A valine flanked by prolines on neighboring turns of a helix marks this site on polyketide cyclase from Streptomyces purpureus. The binder is a helical minibinder of 71 residues.

Target sequence: MWEYERTEDVEVSRAVVWPWYSQVGLWARWDDEVHEVELDGPFAEGVAGRLTLKGQEPVPFRLTDVEEGVCFTTRTPVPGAELRFAHRLTDLPGGGTRITHQAAIEGLGAAGLVPVLAPSIEAGLPMALRSLARTVAHEGTAGSPDVKD

Starting binder: LERKAYEMKKEIFKRKKELMEEFQEYVDNNEELPEEFIERAEDYQEFYDEYVEVVEELEEERRRRRRRGRR

Backbone model:
């Protein structure tokens, strides 16, 4: 198993951050690698989707470990293994949020995949996370007008 | 600089696709990874690191242009 994790702290609440996950059409606004995201149902446990990165073919994913306002994970099959991206929001003292993104590769093929998959993840995950943090800080209220009623 | 980043990105996903397809074959045949595959994956990582530097430089240049063009 291979894991890679980064965190960023922001001064806005989890409720401000969460719509940027649960509304998958917004992923392209903070992750520069993303072209399009399709989801086959509500943002909920077990729902399947497809992620299209710029210049590439769509890849499937399934949502797991979904807790509203707290966390979710995408899981994608890869040769001999599974690629996972976990996202977690944790309250900070004083009202802010710690945003944690973790990539993991697990399975018999994981060790062989690391040199192929890790470079883009190690470069891209921190960049996308910083972009998300800046996005929610700037858009703190208005950027998610479609938060629930 | 924008043209350079674009061409490097195209090369990146081309190499990634080739490496993933070869890796799939080794998995399907239950074979160990050849040293040549490992070296190509390391070369890919170095190329990716160079790309990241180009992208960061491009982002910095764009920020400078926006400030000067302040309107």
């Amino acid at each position: 198993m291979w894991e890679y994790e980064r965190t960023e702290d922001v001064e806005v609440s989890r409720a401000v951050v969460w719509p940027w996950y649960s509304q998958v059409g917004l992923w392209a606004r903070w992750d520069d690698e993303v072209h399009e995201v399709e989801l086959d149902g509500p943002f909920a446990e077990g729902v399947a989707g497809r992620l299209t990165l710029k210049g590439q073919e769509p890849v499937p994913f399934r949502l797991t470990d979904v807790e509203e306002g707290v966390c979710f994970t995408t899981r994608t099959p890869v040769p001999g293994a599974e690629l996972r991206f976990a996202h977690r929001l944790t309250d900070l003292p004083g009202g802010g949020t710690r945003i944690t993104h973790q990539a993991a590769i697990e399975g018999l093929g994981a060790a062989g995949l690391v040199p192929v998959l890790a470079p883009s993840i190690e470069a891209g995950l921190p960049m996308a996370l910083r972009s998300l943090a800046r996005t929610v800080a700037h858009e703190g209220t208005a950027g998610s007008p479609d938060v629930k009623d | 600089l924008e043209r350079k980043a674009y061409e490097m990105k195209k090369e990146i996903f081309k190499r990634k696709k080739e490496l993933m397809e070869e890796f799939q074959e080794y998995v399907d045949n239950n074979e160990e990874l050849p040293e040549e595959f490992i070296e190509r994956a390391e070369d890919y990582q170095e190329f990716y690191d160079e790309y990241v530097e180009v992208v960061e430089e491009l982002e910095e240049e764009r920020r400078r242009r926006r400030r000067r063009g302040r309107r």

However reasonable they look, the structures and binding effects described here are computed, not measured.

The valine is target Val116, and binder Leu19, Met20 and Phe37 all start against it. Along binder helix 1, Lys9 forms a salt bridge with target Glu33, Phe13 lies on the target loop at Gly55 and Gln56, and Met20, Phe23 and Gln24 gather around target Pro79. From binder helix 2, Gln45 and Tyr48 rest on target Pro119. Each variant is compared with the reference, the best design so far, which is initially the starting binder.

Tyr48Ser, on binder helix 2, gives a predicted loss in binding. The tyrosine covers target Pro119, Ser120 and Ala123, whereas the serine variant has no reliable placement on the target. Aromatic rings sit well against proline, and serine is probably too small to replace that surface.

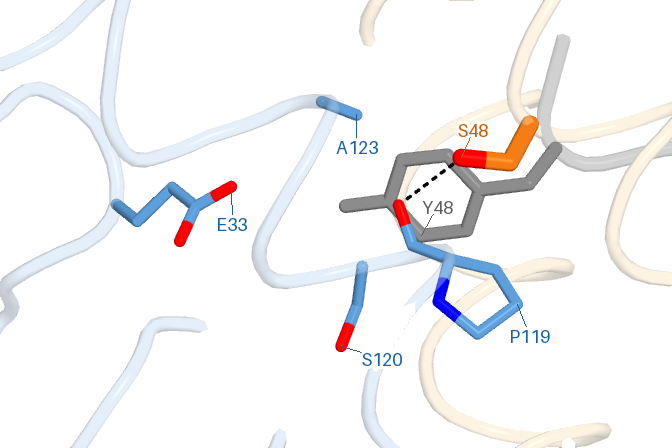
Binder Tyr48Ser near target Glu33, Pro119, Ser120 and Ala123, with the old side chain gray, the new one orange and target residues blue. Only one of the repeated predictions is pictured each time, with dashes for its possible hydrogen bonds; the text counts only contacts that most of the models share.

Lys16His, on helix 1, is predicted to impair binding. The lysine only grazes target Val116, Leu117 and Ser120, yet with histidine the binder's position becomes uncertain. Such light contacts explain little, although a rigid ring may fit less easily than a flexible chain.

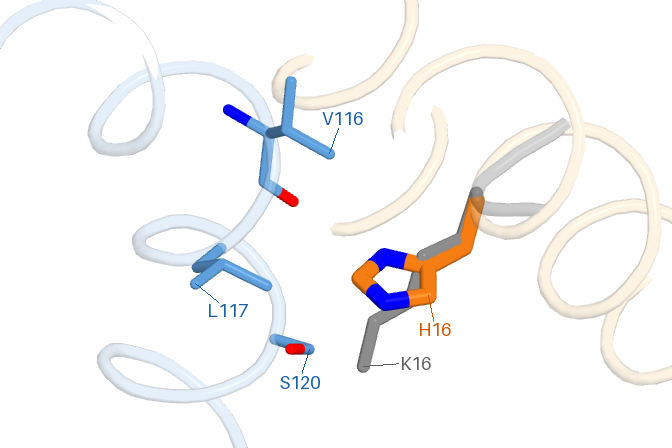
Lys16His, overlaid on the reference pose, with target Val116, Leu117 and Ser120.

With Gln45Phe on helix 2, predicted affinity is lower. Glutamine lies against target Pro119, and the phenylalanine variant finds no well-defined binding mode. A nearby proline is thus no guarantee that an aromatic ring will help; this position may prefer a flexible side chain with a polar end.

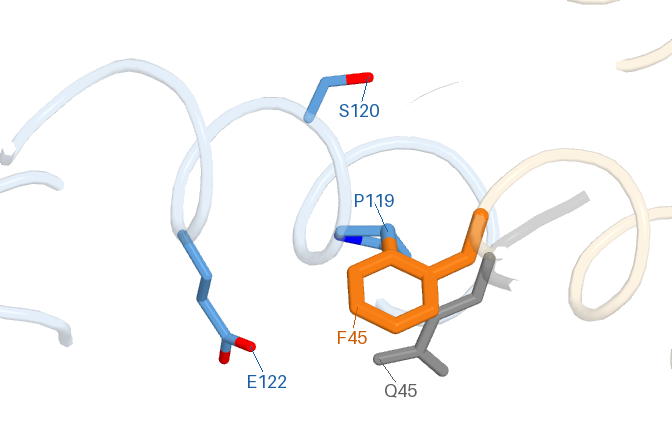
Gln45Phe beside target Pro119, Ser120 and Glu122.

Tyr48Leu is computed to be unfavorable. Leucine offers more nonpolar bulk than serine, but again the tyrosine's packing on target Pro119, Ser120 and Ala123 gives way to an uncertain pose. Hydrophobicity alone seems insufficient, and the tyrosine's reach, flat face or hydroxyl may matter.

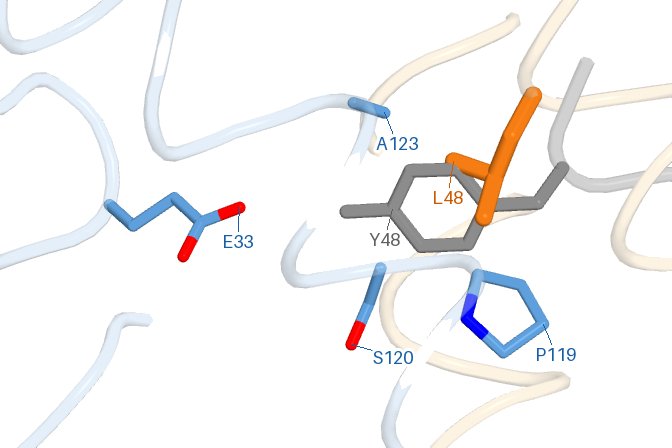
Tyr48Leu with target Glu33, Pro119, Ser120 and Ala123.

Phe13Ser and Gln24Ile, made together on helix 1, reduce predicted binding. In the reference, Phe13 covers target Gly55 and Gln56 while Gln24 meets target Pro79; the variant cannot be placed with confidence. One mutation removes a ring and the other introduces a beta-branched side chain into a helix, and either could be responsible.

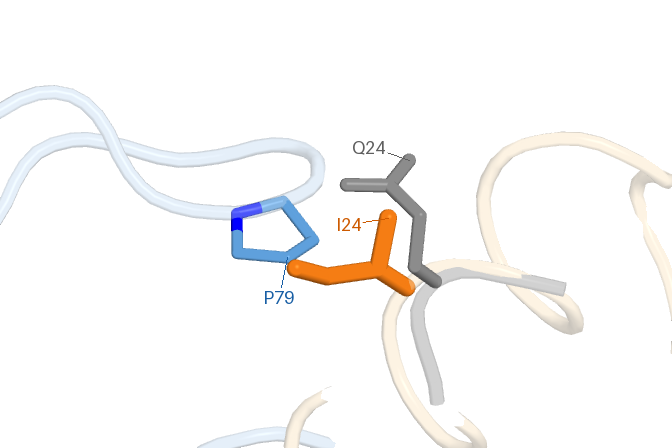
Gln24Ile, overlaid on the reference pose, beside target Pro79.

Ala41Pro brings a predicted loss. Alanine just brushes target Pro115, and the proline variant has no dependable pose. Proline lacks the backbone amide hydrogen that helical hydrogen bonding requires, so it may distort helix 2 just where it passes the target.

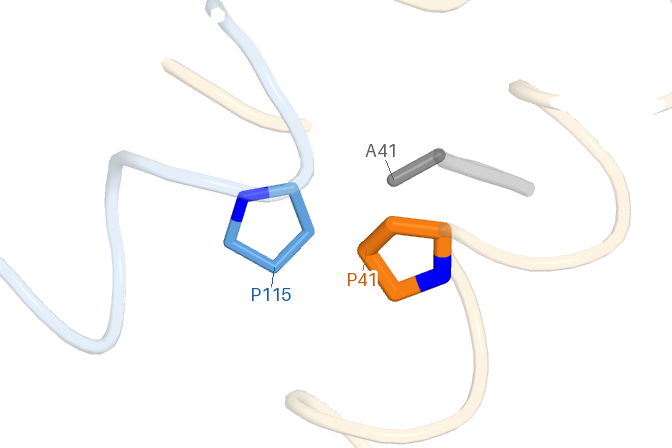
Ala41Pro next to target Pro115.

For Gln24Tyr, predicted affinity falls. Glutamine rests on target Pro79, but no trustworthy arrangement emerges with tyrosine. As at binder position 45, offering a ring to a proline does not pay, perhaps because the loop cannot accommodate the added bulk.

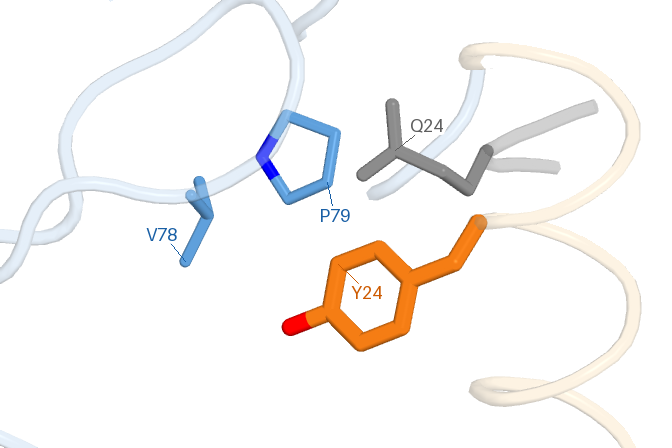
Gln24Tyr with target Val78 and Pro79.

Tyr44Gln, on helix 2, is predicted to weaken binding. The tyrosine makes only glancing contact with target Pro115, Val116 and Pro119, and the glutamine variant's placement is unresolved. The ring may shelter this nonpolar patch or support the binder's own fold, but the contacts do not settle the matter.

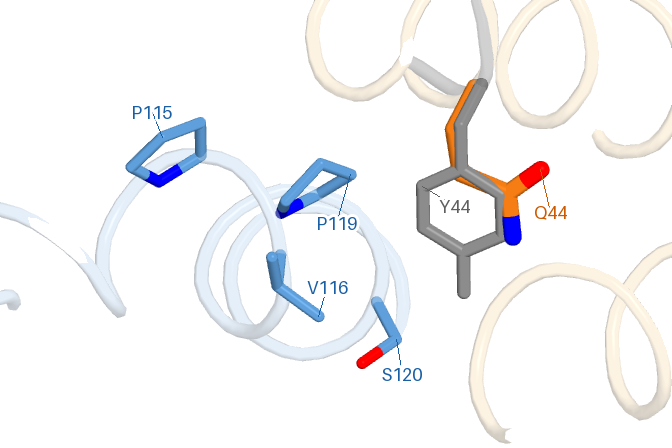
Tyr44Gln, overlaid on the reference pose, with target Pro115, Val116, Pro119 and Ser120.

Predicted binding is reduced by Lys9Asn. The lysine pairs with target Glu33, whereas the asparagine variant lacks a convincing pose. Asparagine is short and neutral and cannot form that salt bridge, which is a plausible source of the loss.

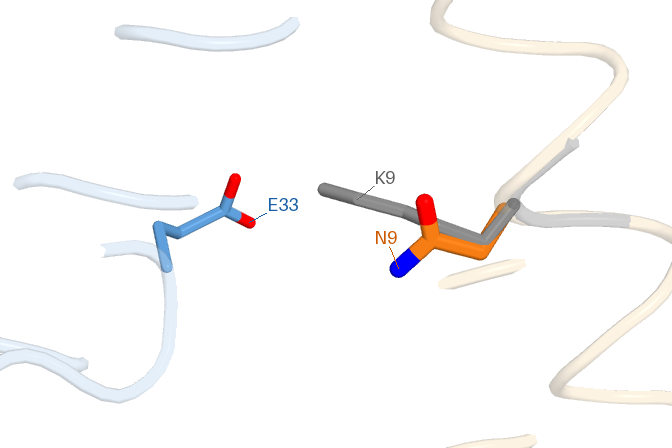
Lys9Asn, overlaid on the reference pose, near target Glu33.

Gln45Arg gives a large predicted gain. Arginine keeps the glutamine's packing on target Pro119 and adds a salt bridge to target Glu122, although binder Tyr48 loses its contact with target Ala123. The side chain seems to suit both neighbors: its aliphatic stem can lie along the proline while its positive tip reaches the carboxylate, a charge pairing that neither glutamine nor phenylalanine offers. This variant becomes the reference.

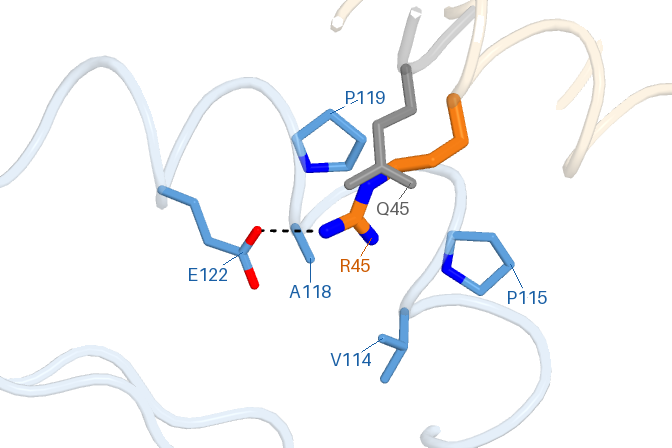
Gln45Arg with target Val114, Pro115, Ala118, Pro119 and Glu122.

Phe23Met, on helix 1, is predicted to improve binding. Phenylalanine contacts target Pro79, Gly109, Gly112 and Leu113, and methionine retains all but Gly112. New packing appears elsewhere: binder Met20 on target Val78, binder Val27 on target Gly80, and binder Arg45 on target Pro115. A slimmer, more flexible side chain probably lets the binder settle closer between the target's loop and helix. The mutation joins Gln45Arg in the reference.

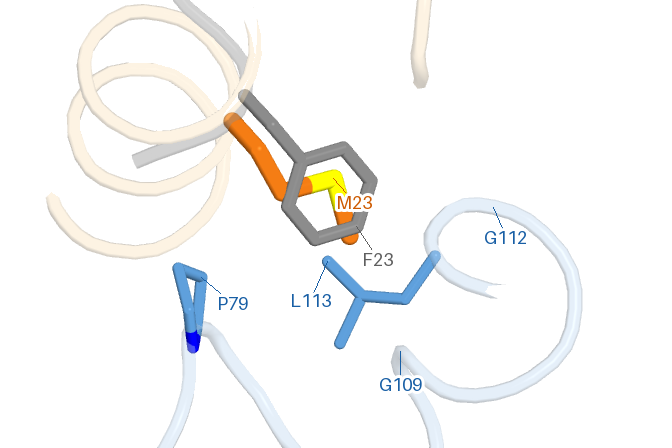
Phe23Met among target Pro79, Gly109, Gly112 and Leu113.

The pair Phe13Ala and Leu19Ile is computed to be unfavorable. Alanine makes no lasting contact where phenylalanine covers target Gly55 and Gln56, while isoleucine, like leucine, sits on target Val116. Uncovering the loop is the more visible change, but the altered shape at binder position 19 could also contribute.

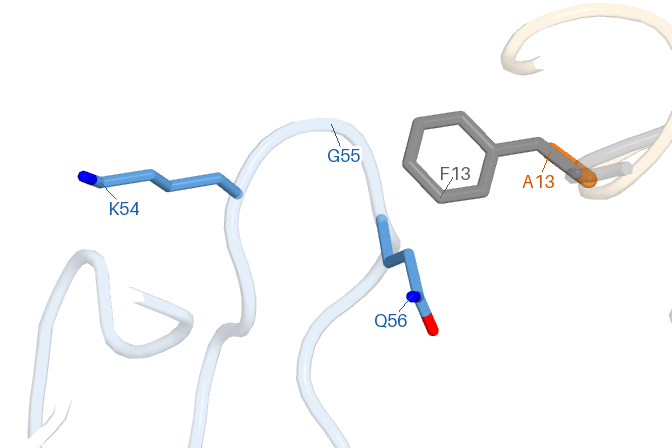
Phe13Ala beside target Lys54, Gly55 and Gln56.

With Val27Met, near the end of helix 1, predicted affinity is lower. Both side chains lie against target Pro79 and Gly80, so the contacts offer no clear explanation. The longer methionine may give up more freedom on binding without reaching any new partner.

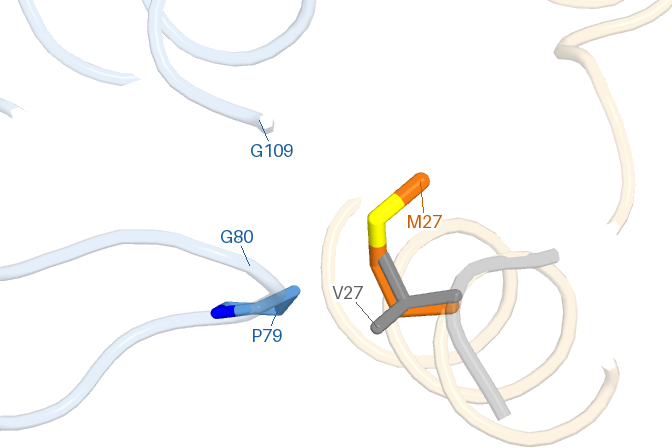
Val27Met with target Pro79, Gly80 and Gly109.

Ala41Val produces a large predicted loss. In the present reference, alanine sits against target Pro115, and valine reaches both that proline and target Val116. Meanwhile binder Met23 shifts from target Gly109 to Gly112. The extra methyl groups may wedge into a close approach and displace the binder, a reminder that touching more of the target need not mean fitting it better.

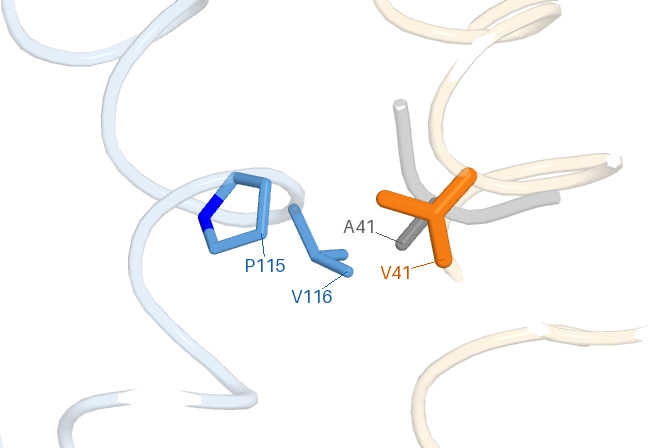
Ala41Val next to target Pro115 and Val116.

Combining Leu19Ile with Gln24Arg sharply reduces predicted binding. The partners stay the same, target Val116 for position 19 and target Pro79 for position 24, and so do not account for the drop. Branching near the backbone or an added positive charge could be costly. Leu19Ile is common to this pair and the earlier one, but neither isolates its effect.

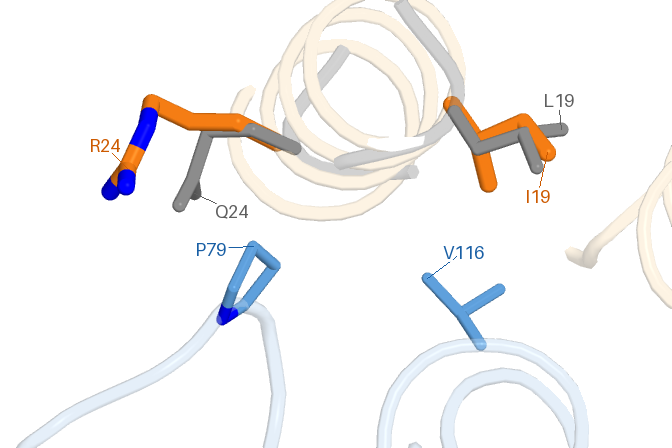
Leu19Ile and Gln24Arg with target Pro79 and Val116.

Gln24Pro is computed to be strongly unfavorable. The glutamine's contact with target Pro79 gives way to a complex with no settled geometry. As at binder position 41, proline probably disturbs the helix, here in the stretch that presents Met20, Met23 and Val27 to the target.

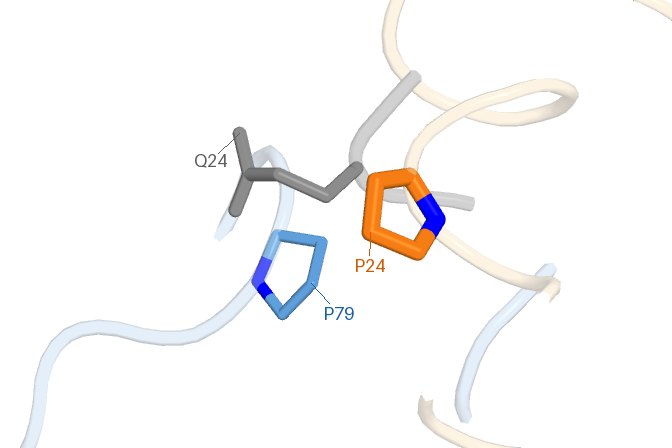
Gln24Pro beside target Pro79.

With Phe13Leu on helix 1 and Phe37Tyr on helix 2, predicted binding is improved. Leucine preserves the packing on target Gly55 and Gln56. Phe37 by now only skims target Gly112, and tyrosine lightly touches both Gly112 and Val116. Binder Lys16 also gains a hydrogen bond to target Gln56. The smaller leucine may make room for that bond, but the gain cannot be assigned to either mutation alone. Both are carried into the reference.

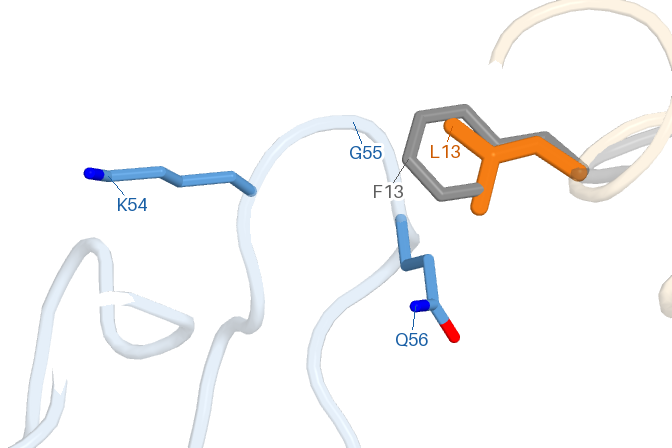
Phe13Leu with target Lys54, Gly55 and Gln56.

Glu42Asp, on helix 2, leaves predicted binding essentially unchanged. Either acid makes only marginal contact with target Pro115. Shortening a peripheral side chain while keeping its charge appears to matter little, and the reference retains glutamate.

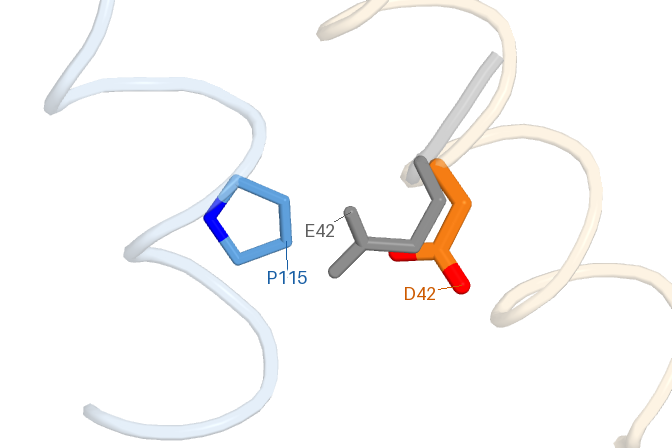
Glu42Asp near target Pro115.

Together, Tyr44His and Tyr48Ala are predicted to impair binding. Histidine keeps the packing that Tyr44 now makes on target Val116 and adds a hydrogen bond to its backbone, and binder Lys16 also comes to rest on that valine. Alanine at position 48 still meets target Pro119 but loses Ser120. The loss fits the other replacements of Tyr48, although histidine may share the blame, since a new hydrogen bond must repay the cost of removing water from its partners.

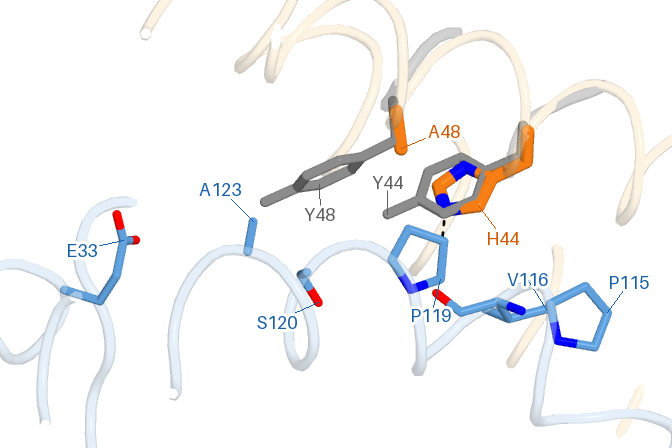
Tyr44His and Tyr48Ala with target Glu33, Pro115, Val116, Pro119, Ser120 and Ala123.

The best design overall carries Phe13Leu, Phe23Met, Phe37Tyr and Gln45Arg. Its predicted binding is far better than that of the starting binder, and its interface is modelled with confidence.

Final binder: LERKAYEMKKEILKRKKELMEEMQEYVDNNEELPEEYIERAEDYREFYDEYVEVVEELEEERRRRRRRGRR

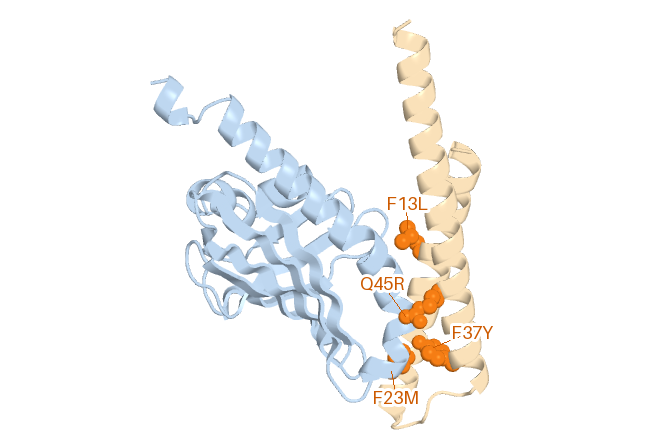
The whole final complex, with the target pale blue, the binder pale orange and the side chains that differ from the start as orange spheres.

For this target, the predictions favor a closely fitted nonpolar core with polar partners at its edges. On binder helix 1, Leu19 rests on target Val116, and Met20 spans from target Val78 and Pro79 to Leu113, Val116 and Leu117. Flexible methionine is preferred to phenylalanine at position 23, while Gln24 and the compact Val27 complete the cover of the target's Pro79 loop. The target loop at Gly55 and Gln56 appears to want a sizeable nonpolar side chain at binder position 13, with Lys16 supplying a hydrogen bond; Leu13 is supported only in combination with Tyr37. Lys9 is favored over asparagine in the starting binder, though its salt bridge is not among the final contacts.

On binder helix 2, the predictions favor a small alanine at 41 against target Pro115, tyrosine at 44 against target Val116, and tyrosine at 48 over target Pro119 and Ser120. The clearest computed gain comes from arginine at 45, which lies along the target's prolines and pairs with its Glu122. The changes to avoid, by the same predictions, are proline within either contact helix, added bulk at 27 or 41, aromatic rings at 24 or 45, and smaller replacements for the tyrosines at 44 and 48.